The binder covers a mostly helical surface on polynucleotide 3'-phosphatase ZDP from Hibiscus syriacus, where an aspartate lies between a lysine-bearing loop and a helix that offers several nonpolar side chains. The binder is a nanobody (VHH), and the target sequence may represent a single domain of the enzyme. All structures and binding outcomes described here are computed, not measured.

Target sequence: MSTKIVAEYAKSGRSSCKKCGNAITAQALRLGLVSRDARGFDMTKWHHLDCFAGKIDSVDGIKGFDTLKGVDQEALKNLADGSIKSTKQMRQN

Starting nanobody: DVQLQASGGGSVQAGGSLRLSCVASQNIFDFVATGWYRQVPGSQRERVALIIRNFKLQAGSVEGRFTISRDNAKNSIYLQMNNLKPEDSAVYYCRATDDNIYWGQGTQVTVSS

Co-folded model of the target and the binder:
């Protein structure tokens, strides 16, 4: 029942980002939240990398992480770090 | 409310350089990600460069020619654009993201052959 995160390069340009509504172009890195809908089927809500802020606290358990280019792995690690650390904590430091 | 103000656009000949600036109304460290996007008429906005924390990422089409930077004392991000080509002509927008997405006003960049 837990939400899972998947990462992959988009197979086509037909998906849309659930955060901003714009298309995710083919071969772009996309991050999916996999959840179960009311009918019991899995559904994936895709997002651009830069639209996934606040939805990730660790790269551990991201399905497909190991298949990504190194630069994209680093971007995700930094996104997780930024999402864990409160901006209020950084300001007050 | 968060406000972002982009500036520095203009007209240059191919091979030229421009520096775009974007000033935020609050501490730039308040955002998980900040970056630059561009848009030509009829297309959606395209990510050009992004800073996530201290990690910089650029679009493949501009790699090596554009450099994103941040100046925390001035609450600003910048885009240094070198060796400009006609296909770089677009309206450029800065963007900041926490849980929400904030856009600056666009600044026009026009590169003539």
């Amino acid at each position: 029942m837990s939400t899972k995160i998947v990462a992959e390069y988009a197979k086509s340009g037909r998906s849309s980002c659930k955060k901003c509504g714009n298309a995710i172009t083919a071969q772009a890195l996309r991050l999916g939240l996999v959840s179960r809908d009311a009918r019991g089927f899995d559904m994936t809500k895709w997002h651009h990398l830069d639209c996934f802020a606040g939805k990730i606290d660790s790269v551990d358990g991201i399905k497909g992480f190991d298949t990504l280019k190194g630069v994209d792995q680093e971007a995700l690690k930094n996104l997780a770090d930024g999402s864990i650390k409160s901006t209020k904590q950084m300001r007050q430091n | 409310d968060v406000q972002l103000q982009a500036s520095g656009g203009g007209s240059v000949q191919a091979g030229g350089s421009l520096r775009l600036s974007c000033v935020a109304s609050q501490n730039i460290f308040d955002f998980v990600a900040t970056g630059w996007y561009r848009q030509v008429p009829g297309s959606q906005r395209e990510r050009v460069a992004l800073i996530i924390r201290n990690f910089k990422l650029q679009a493949g089409s501009v790699e090596g020619r554009f450099t994103i930077s941040r100046d925390n004392a001035k609450n600003s991000i910048y885009l240094q654009m070198n060796n400009l080509k006609p296909e770089d002509s677009a309206v450029y927008y800065c963007r900041a993201t926490d849980d929400n997405i904030y856009w600056g006003q666009g600044t026009q960049v026009t590169v003539s052959s």

Residues are numbered sequentially along each chain, not by an antibody scheme. In the starting model, binder Y37, R47, L50 and R95 surround target D50. Binder I52, R53 and F55 in CDR2 lie along the target helix spanning V71 to G82, while D99 and I101 in CDR3 meet target K19.

## Round 1: CDR1, CDR2 and CDR3

The N27->Y/F29->I/I52->W/I101->H variant is predicted to bind far worse than the starting design. Binder N27 and F29 have no persistent target contact beforehand, whereas I52 sits against target L49, A75, N78 and L79, and I101 against target K19. The variant cannot be placed reliably on the target, and this round alone cannot assign the loss to any one mutation.

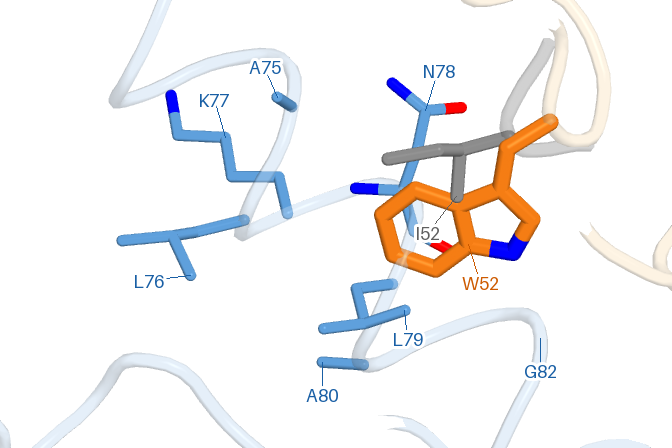
I52->W is laid onto the earlier pose near target A75, N78 and L79, with the old side chain in gray, the new one in orange and target residues in blue. These views use one predicted model apiece and draw its polar contacts as dashes; the text goes by what most predictions agree on, which may be fewer bonds.

## Round 2: position 54

N54->K is expected to reduce affinity. Asparagine and lysine at this CDR2 position both only graze target N78. Elsewhere, binder T97 gains a hydrogen bond to the backbone of target D50, while binder V32 and I52 lose target A53 and A75, respectively. The contacts at position 54 do not explain the result.

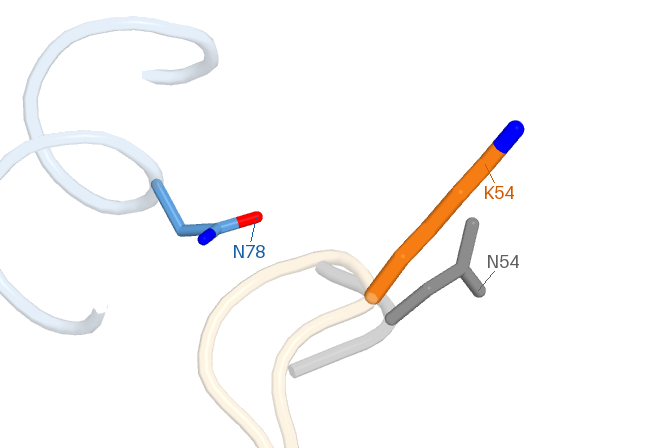
N54->K is shown beside target N78.

## Round 3: position 52

On its own, I52->W gives a large predicted loss. The isoleucine rests on a largely nonpolar patch formed by target L49, A75, N78 and L79, and with tryptophan no dependable binding pose emerges. The indole ring is probably too bulky for this space. This mutation could be enough to account for round 1, although it does not show that the other three are harmless.

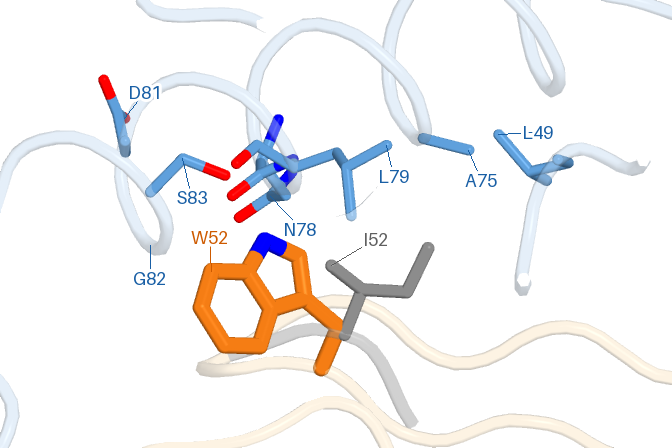
I52->W is laid onto the earlier pose among target L49, A75, N78 and L79.

## Round 4: positions 31, 55, 95 and 97

F31->Y/F55->R/R95->K/T97->N is predicted to be strongly deleterious. In the starting design, binder F55 lies on the target helix, and R95 forms both a salt bridge with target D50 and a hydrogen bond to its backbone. Binder F31 and T97 make little contact. Lysine may be unable to reproduce the arginine's interactions, but the variant's pose is unresolved and the four effects cannot be separated.

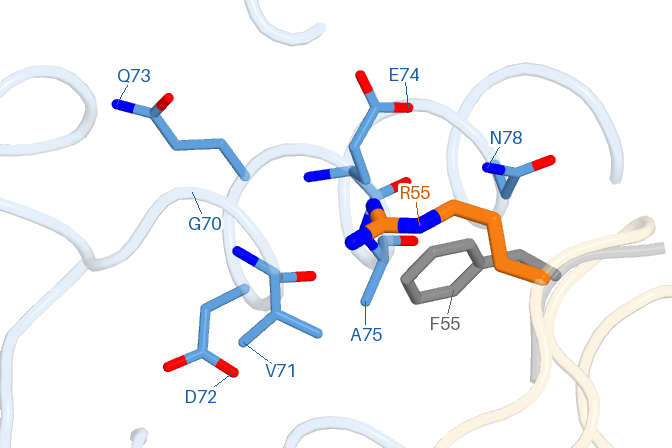
F55->R is overlaid on the earlier pose near target V71, E74, A75 and N78.

## Round 5: leucine at position 55

With F55->L, the nanobody is predicted to bind worse, and the starting design remains the best design so far. Leucine keeps the phenylalanine's contacts with target E74, A75 and N78, loses V71 and picks up M90. Binder I52 also parts from target A75. These small rearrangements offer no clear cause for the loss.

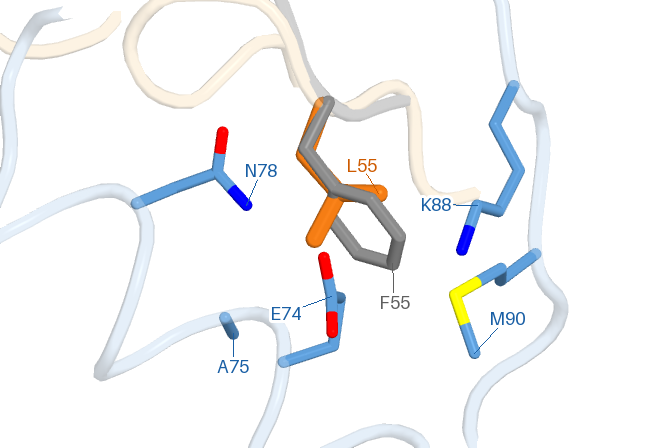
F55->L is shown with target E74, A75, N78 and M90, with the old binder laid onto the new pose.

## Round 6: alanine at position 55

F55->A is expected to enhance affinity and is carried forward. Alanine still touches target E74, A75 and N78, and the backbone of neighbouring binder N54 gains a hydrogen bond to target N78. As with leucine, position 55 loses target V71 and binder I52 loses target A75, so neither contact appears essential. A plausible reading is that a very small side chain lets the CDR2 backbone settle against the helix in a way that the larger ones do not.

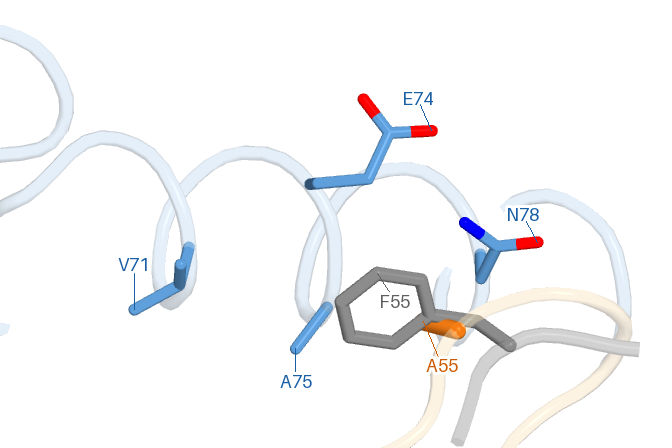
F55->A is shown against target V71, E74, A75 and N78.

## Round 7: CDR3

R95->L/T97->N/D99->N/N100->R brings a large predicted loss relative to the F55->A design. In that design, binder R95 and T97 both hydrogen bond to the backbone of target D50, and R95 also pairs with its charge. The backbone of binder D99 bonds to target K19, with binder N100 close by. The variant has no reliable pose. Removing a positive charge beside the aspartate and adding one near the lysine could both be unfavorable, but neither change is tested alone.

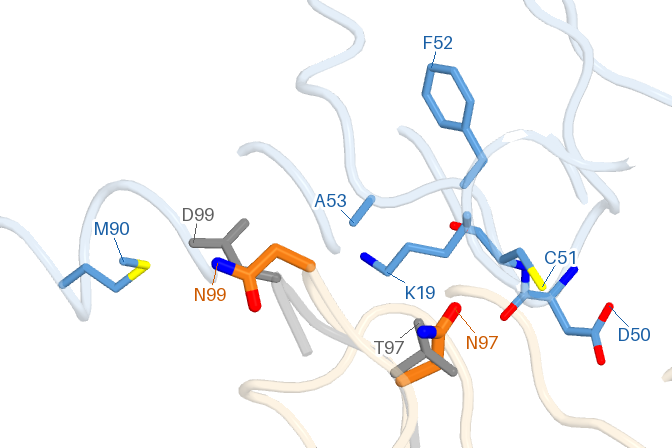
T97->N and D99->N are laid onto the earlier pose near target K19, D50, C51 and A53.

## Round 8: position 33

A33->N is predicted to be strongly deleterious. The CDR1 alanine rests against target D50, whereas the asparagine only brushes target L49, D50, F52 and L79. The binder shifts, bringing its R47 into a hydrogen bond with target H48 and its I52 against target D50. In this sequence background, the larger polar side chain seems to displace the binder without finding a hydrogen bond of its own.

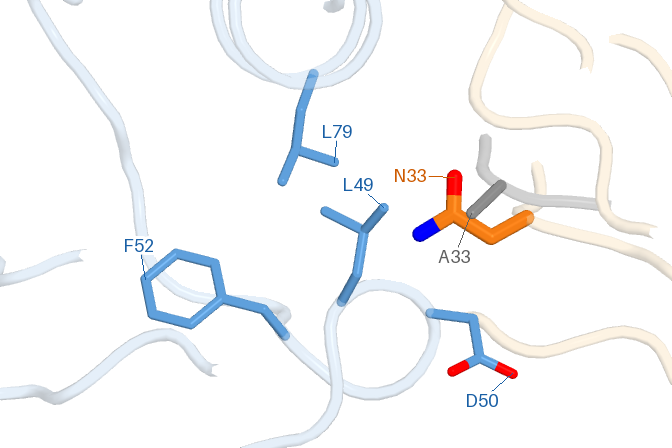
A33->N is shown with target L49, D50, F52 and L79.

## Round 9: position 97

T97->L yields a predicted gain and joins F55->A in the best design so far. Threonine hydrogen bonds to the backbone of target D50 and touches C51. Leucine gives up that bond but reaches across target K19, C51, F52 and A53, and binder R95 now fits more closely against target D50. Broader nonpolar contact at this CDR3 position appears to outweigh the lost hydrogen bond.

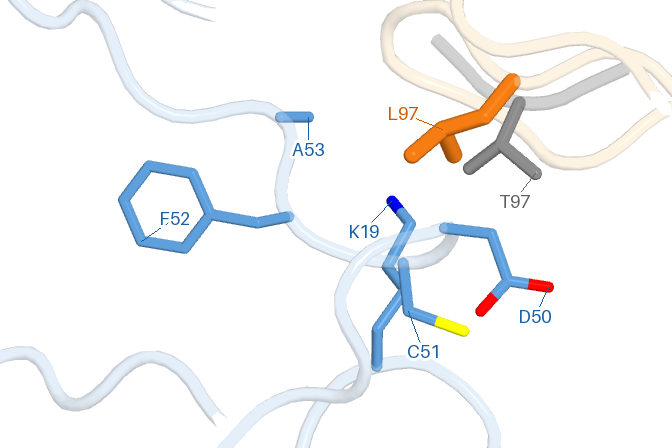
T97->L is shown among target K19, D50, C51, F52 and A53.

## Round 10: position 31

F31->Y is predicted to be neutral and is not kept. In the best design so far, binder F31 lies against target K85, S86 and Q89. Tyrosine retains these and adds target G82, while binder R95 loses some close contact with target D50. The site seems to accept either aromatic ring, with no net benefit from the hydroxyl.

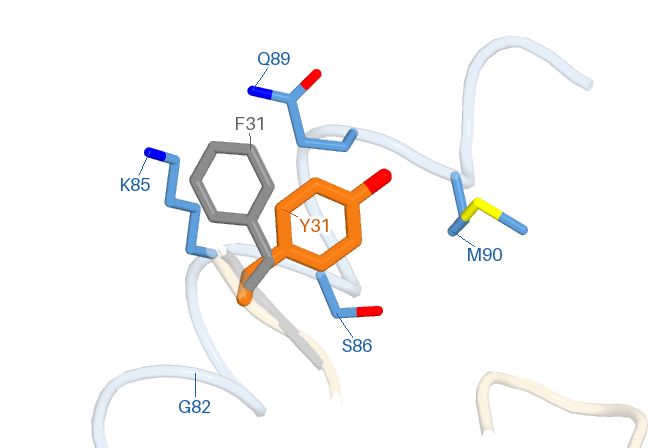
F31->Y is shown near target G82, K85, S86 and Q89.

## Round 11: position 99

D99->E leaves predicted binding essentially unchanged and is not adopted. Both residues hydrogen bond to target K19 through their backbone, which probably explains why lengthening the acidic side chain matters so little.

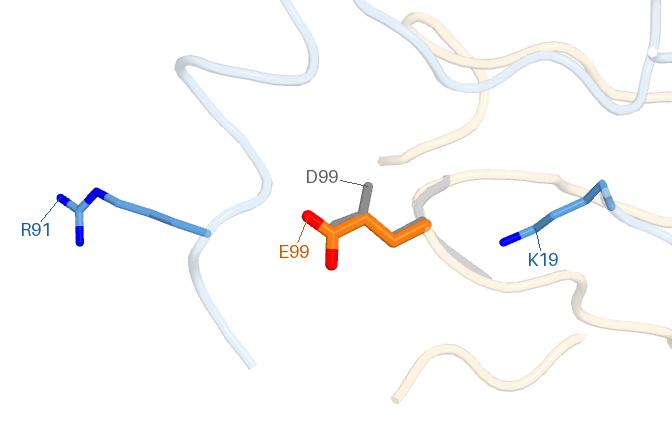
D99->E is shown with target K19 and R91.

## Round 12: positions 31, 97, 99 and 101

F31->H/L97->R/D99->I/I101->Y is expected to reduce affinity sharply. Before the change, binder L97, D99 and I101 all contact target K19, I101 also touches target C20, and F31 lies by target K85, S86 and Q89. No trustworthy pose is found afterwards. Arginine at position 97 would put a positive charge near the target lysine, and tyrosine at 101 might crowd the same loop, but the individual contributions are unknown.

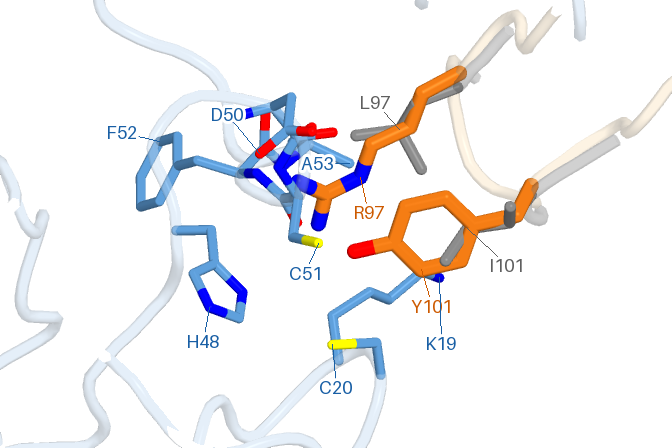
L97->R and I101->Y are overlaid on the earlier pose near target K19, C20, D50, C51 and A53.

## Round 13: position 32

The V32->I variant is predicted to bind worse. In the best design so far, this CDR1 valine has no consistent target contact. Isoleucine reaches target A53, but the pose moves: binder R53 loses a salt bridge with target D81, and both F31 and R53 draw away from target K85. The new contact, even with less repulsion between the arginine and the lysine, apparently does not repay that disturbance.

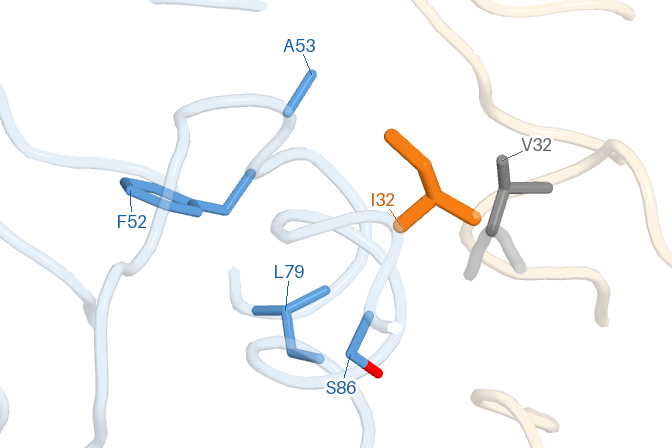
V32->I is shown with target F52, A53, L79 and S86.

## Round 14: positions 33, 98, 99 and 100

A33->N/D98->S/D99->E/N100->D is predicted to be beneficial, and all four mutations are carried forward. Binder N33 stays against target D50 and adds a hydrogen bond to its backbone. Binder D100 forms a salt bridge with target K19, which the asparagine only skims. Position 98 remains in marginal contact with target A53, and position 99 keeps its backbone bond to target K19. Elsewhere, binder V32 and R53 gain contact with target A53 and D81, while binder F31, L50 and L97 lose target K85, L49 and F52, respectively.

The new polar interactions are plausible sources of the gain, but no single mutation can be credited. A33->N alone gives a large predicted loss in round 8, so its effect appears to depend on context, which here includes L97 and the three accompanying mutations.

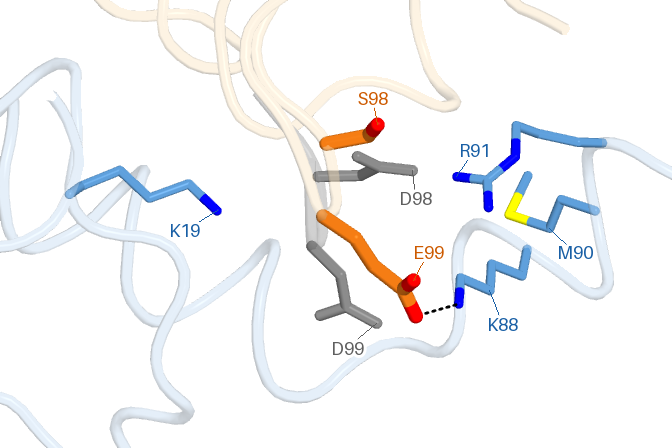
D99->E and D98->S are shown with target K19, K88, M90 and R91.

## Round 15: position 57

L57->N produces a large predicted loss against the round 14 design. This CDR2 leucine covers target V71 and A75, and the asparagine variant cannot be positioned with any certainty. The two side chains are similar in size, which suggests that this end of the helix needs a nonpolar partner. An amide would have to shed water there with little chance of replacing its hydrogen bonds.

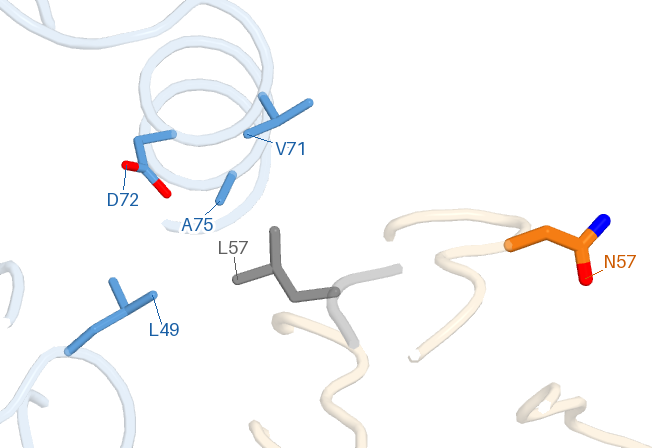
L57->N is laid onto the earlier pose near target L49, V71, D72 and A75.

## Round 16: position 98

S98->D is expected to reduce affinity greatly and is not kept. Serine makes only glancing contact with target A53, as does aspartate with A53 and M90. The clearer changes lie elsewhere: binder D100 loses its salt bridge with target K19, and binder R95 and A55 lose close contact with target D50 and E74, respectively. Earlier designs tolerate aspartate at position 98, so the likely difficulty is its placement next to E99 and D100, where consecutive negative charges may distort CDR3.

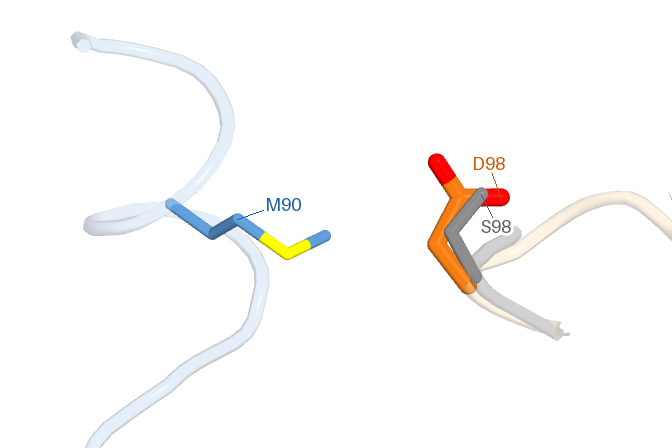
S98->D is shown beside target M90.

## The final design

The best design overall is that of round 14, which carries A33->N/F55->A/T97->L/D98->S/D99->E/N100->D. It is predicted to bind far better than the starting nanobody, and its interface is modelled with confidence.

Final nanobody: DVQLQASGGGSVQAGGSLRLSCVASQNIFDFVNTGWYRQVPGSQRERVALIIRNAKLQAGSVEGRFTISRDNAKNSIYLQMNNLKPEDSAVYYCRALSEDIYWGQGTQVTVSS

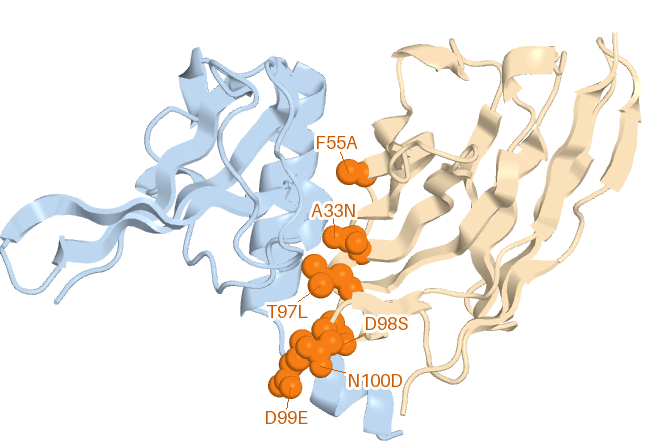
The whole final complex is shown with the target in pale blue, the binder in pale orange and the side chains that differ from the start as orange spheres.

## What the target wants from a binder

The predictions favor a polar network centered on target D50, with salt bridges from binder R47 and R95 and hydrogen bonds from Y37 and, in the final context, N33. Along the target helix they favor medium-sized aliphatic side chains at binder positions 52 and 57, and alanine over phenylalanine or leucine at 55. In CDR3 they favor leucine at 97 against target C51, together with a loop that meets target K19 through the backbone of position 99, an acidic D100 and a nonpolar I101. Binder position 31 accepts phenylalanine or tyrosine, and position 99 either acidic residue.

The predictions disfavor tryptophan at binder position 52, lysine at 54, a polar amide at 57, isoleucine at 32 and an unbroken acidic run from 98 to 100. They also disfavor asparagine at 33 without the CDR3 changes. Both variants that replace R95 are predicted to bind far worse, which argues for keeping it, although each carries other mutations as well.